The target is a DUF4974 domain-containing protein from an uncultured Duncaniella species, possibly a single domain of it: MFENQPLRCIMRDLSRWYDFDYEFADSDIEEIIFLGSIPRYSDFTIAVSIIEKCSGLRISIRDGKVYIQRK

The starting design is a 93-residue minibinder: SGERFRAVLLEILEDFRKEVQSIRKKGGPDAAALEAQIFKNYKNIAEVQAEHLMPEKAAKRKIANFDKLLEAVDNGVSPKTVKKMVDKMMAQN

Co-folded model of the target and the binder:
Amino acid sequence: MFENQPLRCIMRDLSRWYDFDYEFADSDIEEIIFLGSIPRYSDFTIAVSIIEKCSGLRISIRDGKVYIQRK
Amino acid sequence: SGERFRAVLLEILEDFRKEVQSIRKKGGPDAAALEAQIFKNYKNIAEVQAEHLMPEKAAKRKIANFDKLLEAVDNGVSPKTVKKMVDKMMAQN
């Protein structure tokens, strides 16, 4: 499925599917468009790695919460 | 397993084909830039899948062929022919 949508929408959908909390470091990061498709049944680690590699952002996990920031 | 990665790679290539077709049908001044970006993104997607689904050494060999597969799809090579190219790549170890 194509996911040509803002990272805000992508992370919202992922958080519901994998049941995690997340936070963007900056509001302008939320509006970055992800072009491509993440299969719904991908492992959480795979989905995060895809977003990092395609967006050039850093995604880290602290105390069970996902943080999205610029490198 | 190799069969799992083959199936995922074929899915990735077909999704890429549909996106390229959509961009070309829509056209416009941004079409070339969008096509270049989705090429890069789908290459990254295939690489992540390879790295998670096979040993590092095998993944590096397969990754070397992703540009050729994406280029074939980009150039309108049929799904049947692309499937044969994937099968050849998977057989090379």
């Amino acid at each position: 499925m194509f996911e040509n949508q803002p990272l805000r929408c992508i992370m919202r959908d992922l958080s519901r599917w994998y049941d995690f909390d997340y936070e963007f470091a900056d509001s302008d990061i939320e509006e970055i468009i992800f072009l491509g498709s993440i299969p719904r049944y991908s492992d959480f680690t795979i989905a995060v790695s895809i977003i990092e590699k395609c967006s050039g952002l850093r995604i880290s996990i602290r105390d069970g919460k996902v943080y999205i920031q610029r490198k | 397993s190799g069969e799992r990665f083959r199936a995922v790679l074929l899915e990735i290539l077909e999704d890429f084909r549909k996106e390229v077709q959509s961009i070309r049908k829509k056209g416009g001044p941004d079409a070339a830039a969008l096509e270049a970006q989705i090429f890069k993104n789908y290459k990254n997607i295939a690489e992540v899948q390879a790295e998670h689904l096979m040993p590092e050494k095998a993944a590096k060999r397969k990754i070397a062929n992703f540009d050729k597969l994406l280029e074939a799809v980009d150039n309108g090579v049929s799904p049947k022919t692309v499937k044969k190219m994937v099968d050849k790549m998977m057989a090379q170890n």

The site combines a target helix carrying I46, S49, I50, K53 and C54 with loops around N4 and from L35 to D43. The binder's second helix makes most of the starting contacts, while its first helix reaches target N4. All structures and binding effects here are computed, not measured. Each design adds substitutions to the baseline, the best binder so far.

What does E19W/N41F do to the starting design?

Prediction: Computed binding goes down sharply. Binder E19 loses the side chain that hydrogen-bonds to target N4, and N41 the one that bonds to the backbone of target L35. Bulky rings may suit these polar contacts poorly, but the variant cannot be placed reliably.

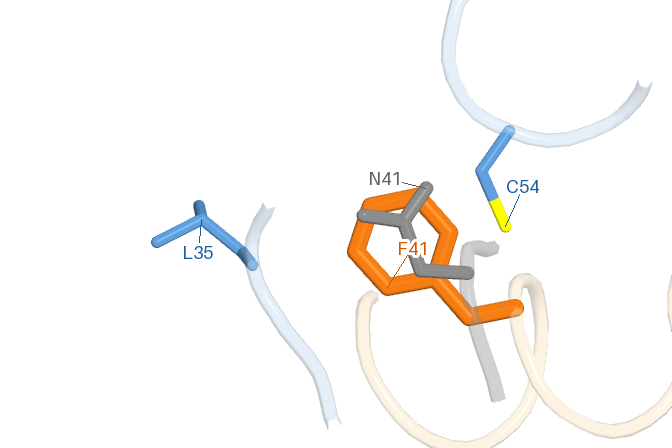
N41F laid onto the earlier pose, with the old side chain gray, the new one orange and target L35 and C54 blue. Here and below, any dashes link polar atoms that lie close in one sampled model; the discussion ignores those that don't recur across predictions.

How does E11S/E19R compare with the baseline?

Prediction: It is predicted to bind worse. R19 bonds to the backbone of target G36 instead of to N4, and S11 makes no lasting contact. Binder E47 also loses its salt bridge to target K53, so several losses may contribute.

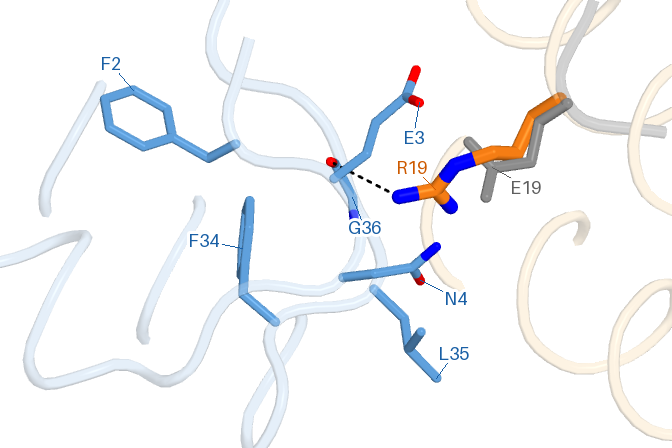
E19R beside target N4 and G36.

What follows from E19S/Y42F?

Prediction: Computed binding is about level, and the baseline stays. S19 gives up the bond to target N4, while F42 lies against target G36 and S37. New first-helix contacts with target P39 and R40 may offset lost polar links to N4 and K53.

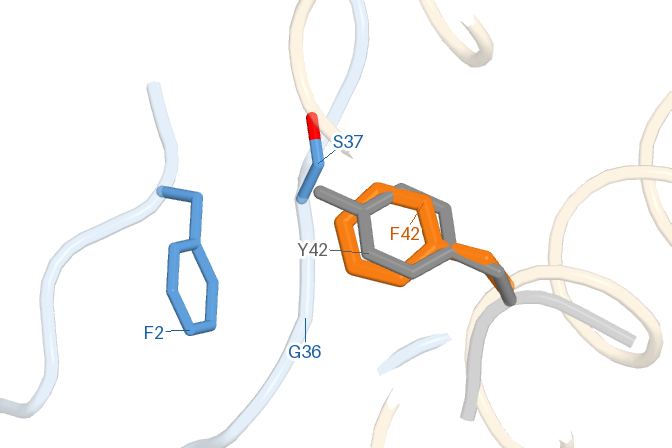
Y42F with target F2, G36 and S37.

Does Q37N/Y42V change the picture?

Prediction: The predicted effect is negative. The shorter N37 only grazes target L35, and position 42 now touches target F2 instead of G36. Bonds to target N4 and K53 also disappear. The smaller side chains may cover the loop less well.

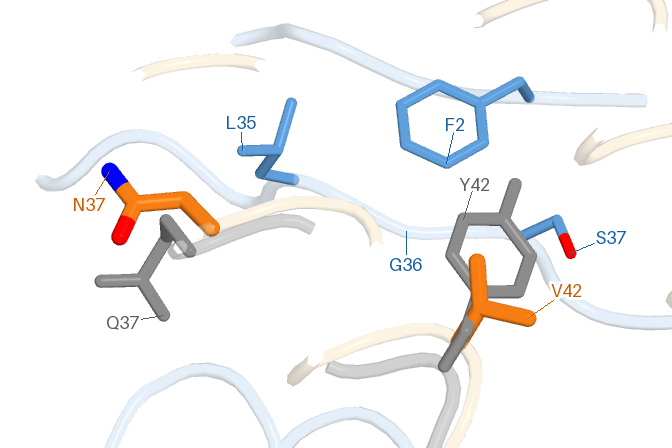
Q37N/Y42V near target F2, L35 and G36.

What happens with D15N/E19D?

Prediction: Computed binding goes up, making this the baseline. Neutral N15 settles against target S37, which aspartate only brushed. Binder E11 gains packing against target P39, and binder Q49 bonds to target S42. These gains seem to outweigh placing D19 near the like charge of target E3.

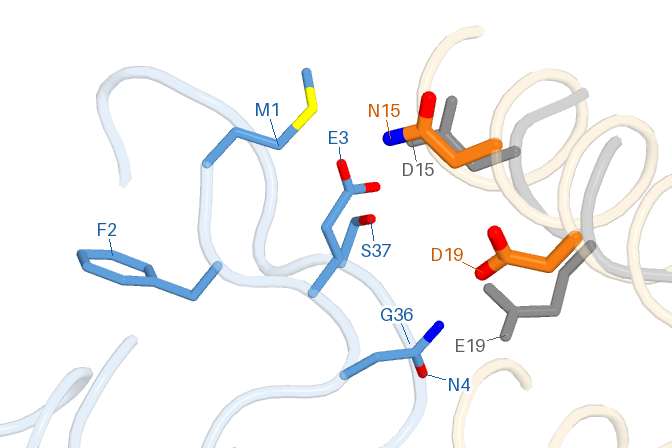
D15N/E19D with target E3, N4 and S37.

How does E11V/E47Q fare on this baseline?

Prediction: It is less likely to bind, by the model. Valine loses E11's contact with target P39 and its hydrogen bond to the backbone of target R40. Q47 still touches target K53 but lacks the charge for a salt bridge. Either loss could matter.

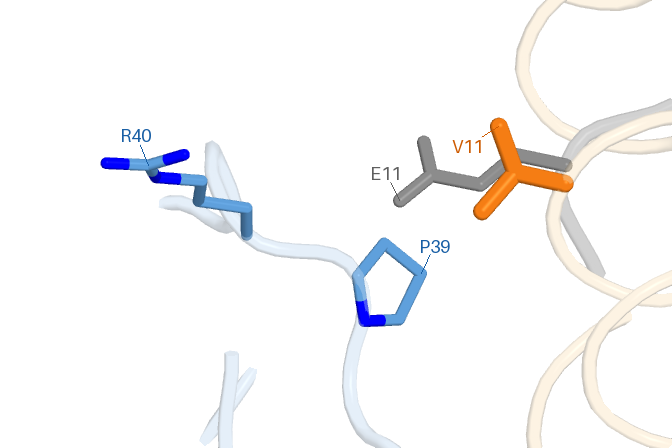
E11V beside target P39 and R40.

What is the effect of Q37M/I45Y?

Prediction: The pair is predicted to destabilize the complex severely. In the baseline, Q37 rests on target L35, and I45 sits between target P39 and I50. Tyrosine may be too large there, although without a dependable pose its contacts are unknown.

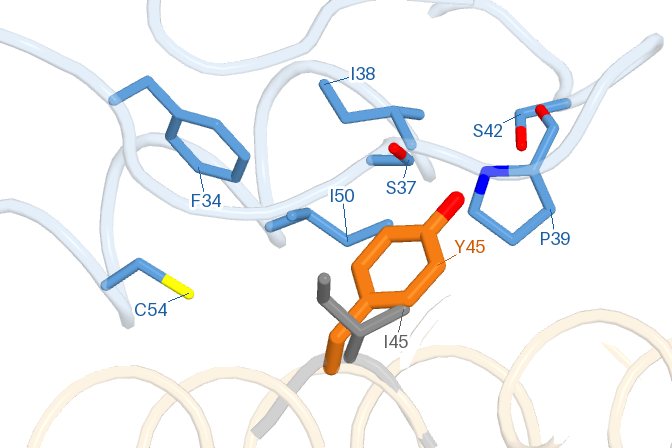
I45Y laid onto the earlier pose, among target P39, I50 and C54.

And what of D19S/I45F?

Prediction: This design is predicted to bind far worse. S19 removes the like-charge pairing with target E3 and touches F2. F45 reaches target F34, I50 and C54 but leaves P39, and binder Q49 loses its bond to target S42. The ring may disturb how the helix sits.

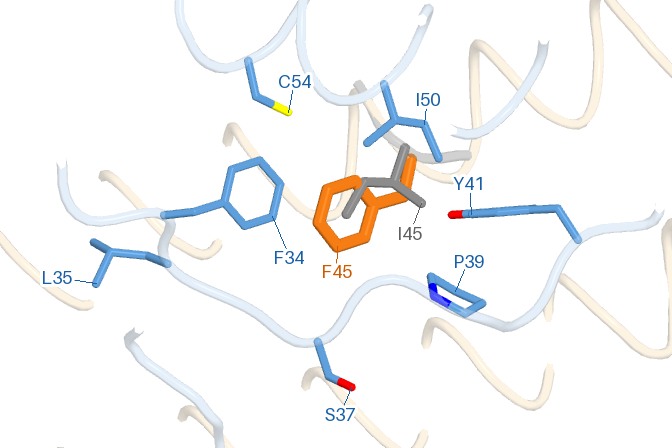
I45F with target F34, P39, I50 and C54.

Where does N44L/A58R leave the design?

Prediction: Computed binding barely moves, so neither substitution is kept. Position 44 shifts from target K53 to C54, and position 58, on the third helix, remains without lasting contact. A salt bridge between binder E11 and target R40 may compensate for the one lost between binder E47 and target K53.

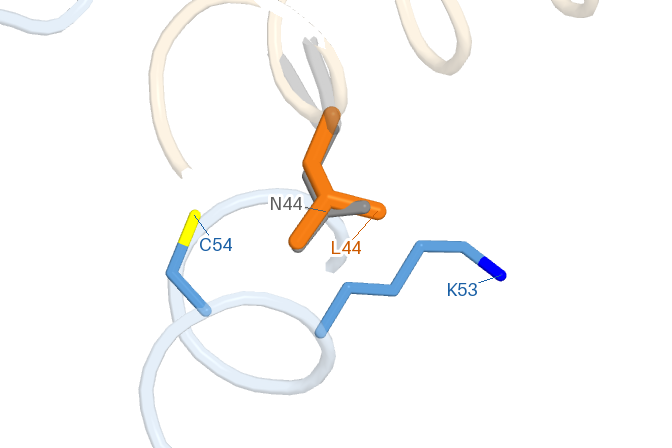
N44L beside target K53 and C54.

How does the complex respond to I45Y/E51T?

Prediction: The predicted effect is strongly negative. Y45 touches target F34, S37, P39, I50 and C54 and bonds to the L35 backbone, while T51 loses only a glancing contact with target K53. These contacts do not explain the drop, though crowding by the ring might.

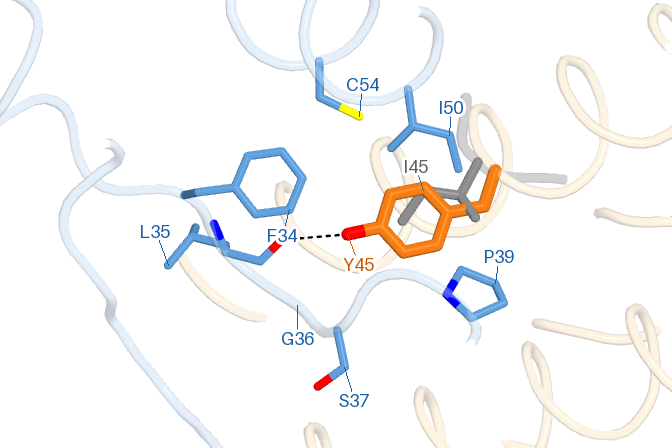
I45Y among target F34, L35, P39 and I50.

What comes of E11M/I12L?

Prediction: Computed binding goes down steeply. M11 still meets target P39, but its side chain cannot replace the hydrogen bond to the backbone of target R40. L12 loses isoleucine's contact with that proline, suggesting that shape matters here as well as polarity.

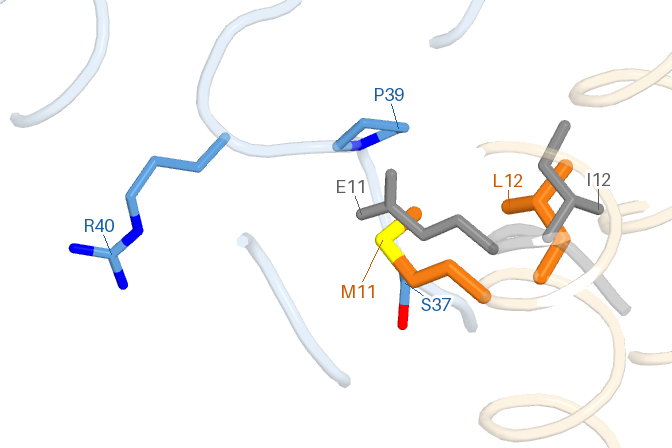
E11M/I12L near target P39 and R40.

Does I38L/D74V make a difference?

Prediction: The predicted effect is roughly neutral, and the baseline stands. Leucine lies against target L35 as isoleucine does, preserving a hydrophobic contact. Position 74 has no lasting target contact with either side chain.

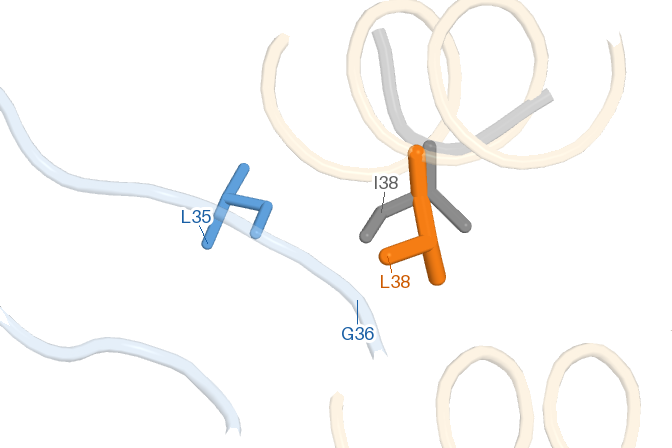
I38L beside target L35 and G36.

What does D19N/E47Q do?

Prediction: It is predicted to bind better and becomes the baseline. N19 removes the negative charge near target E3 and hydrogen-bonds to target N4, while binder N15 gains a bond to target S37. Q47 gives up the salt bridge to target K53. The contacts point to D19N as the benefit, though it is not tested alone.

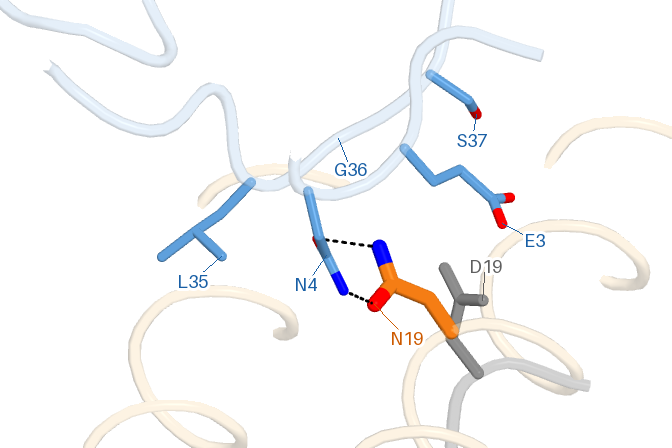
D19N with target E3, N4 and S37.

How does I38L/I45M compare with that baseline?

Prediction: Binding is less likely, by the model. L38 keeps its contact with target L35, but M45 exchanges target P39 and C54 for F34 and S37, and binder E11 lets go of target R40. Since I38L appeared in a neutral design, methionine is the likelier cause.

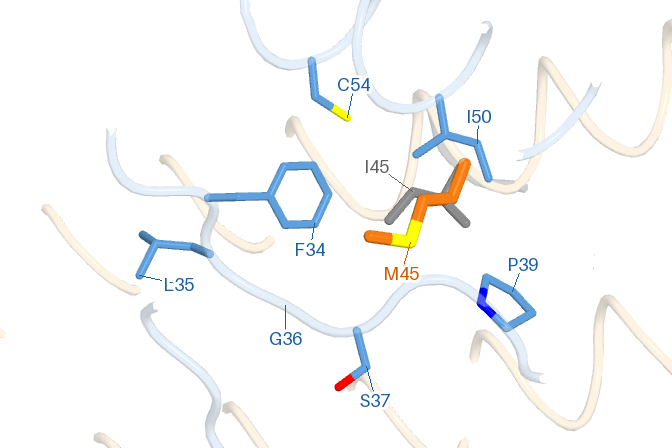
I45M among target F34, S37, P39 and C54.

What is the result of Q37W/H52A?

Prediction: The substitutions are predicted to destabilize the complex greatly. W37 leaves target L35 for a patch including I29, F34 and L57, while A52 loses histidine's contact with target I46. The binder shifts and loses its bond to target N4, so the new packing may come at the expense of the original fit.

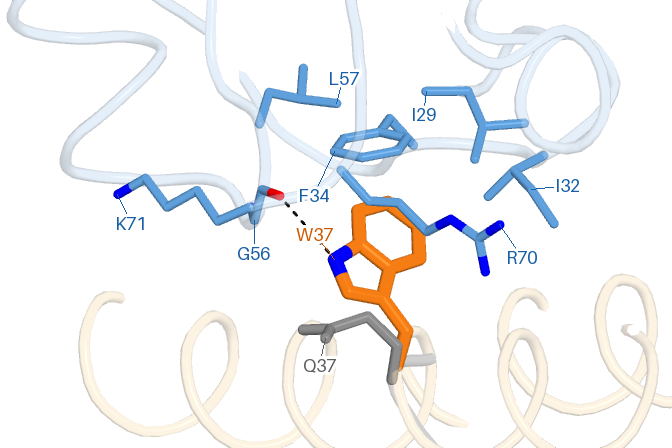
Q37W near target I29, F34 and L57, with the old binder laid onto the new pose.

How does N19E/I45M turn out?

Prediction: It is far less likely to bind, by the model. E19 keeps the bond to target N4 but restores a negative charge, and M45 again leaves target P39 and C54. Binder N15 and Y42 both lose hydrogen bonds to target S37, which may deepen the loss.

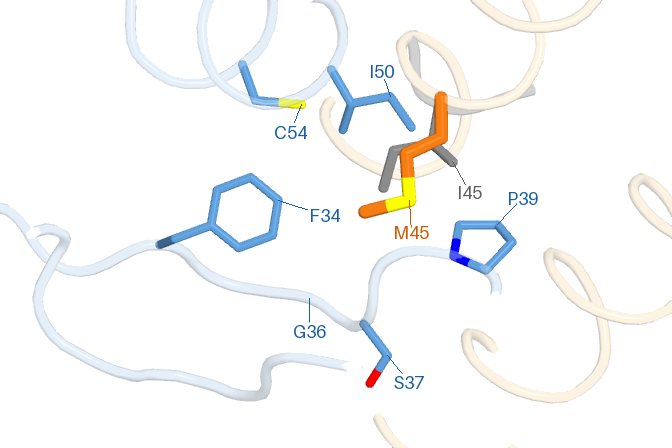
I45M with target S37, P39, I50 and C54.

What about K18D/N44L?

Prediction: Computed binding is essentially unchanged, and the baseline holds. D18 only skims target E3. L44 lies against target K53 as asparagine does, suggesting that this contact does not need an amide.

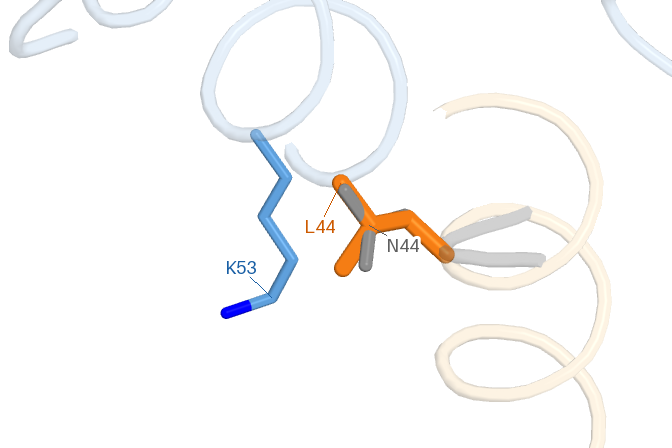
N44L beside target K53.

What happens with N19D/A46G?

Prediction: The design is predicted to bind much worse. D19 loses the bond to target N4, and binder N15 and Y42 lose bonds to target S37. Binder position 46 makes no lasting contact, but glycine may loosen its helix, so either substitution could be responsible.

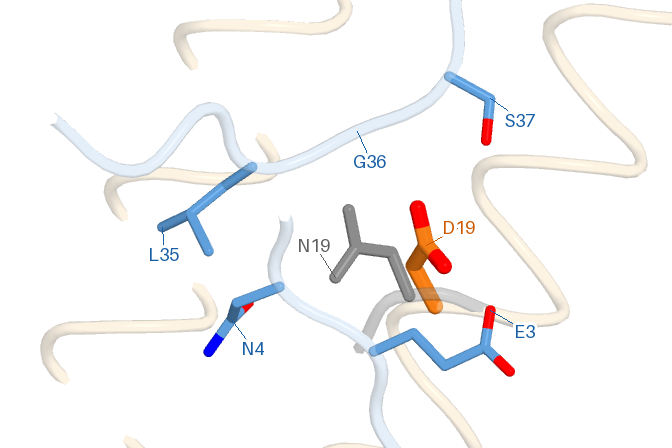
N19D with target E3, N4, G36 and S37.

The best design overall carries D15N/E19N/E47Q relative to the start. It is predicted to bind far better, with a confidently modelled interface: SGERFRAVLLEILENFRKNVQSIRKKGGPDAAALEAQIFKNYKNIAQVQAEHLMPEKAAKRKIANFDKLLEAVDNGVSPKTVKKMVDKMMAQN

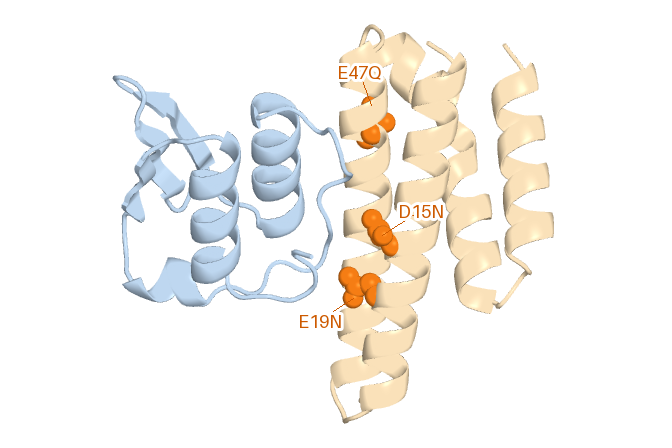
The whole final complex, with the target pale blue, the binder pale orange and side chains that differ from the start as orange spheres.

The predictions favor a compact hydrophobic center on the binder's second helix, with I45 against target P39, I50 and C54, and V48 and H52 along the target helix. Binder L34, Q37 and I38 surround target L35, binder N41 bonds to its backbone, and an aromatic ring at binder position 42 covers target G36 and S37.

On the first helix, they favor neutral amides at positions 15 and 19, bonding to target S37 and N4. Binder V8, E11 and I12 gather around target P39, with the glutamate also bonding to the backbone of target R40. Leucine appears tolerated at binder positions 38 and 44, and the best design needs no salt bridge to target K53.

Because substitutions come in pairs, individual preferences remain inferences. The most consistent warning is against replacing binder I45 with an aromatic residue or methionine. The predictions also discourage an acid at position 19, bulky rings at 37 or 41, glycine within the second helix, and losing the contacts made by binder E11, I12 or H52.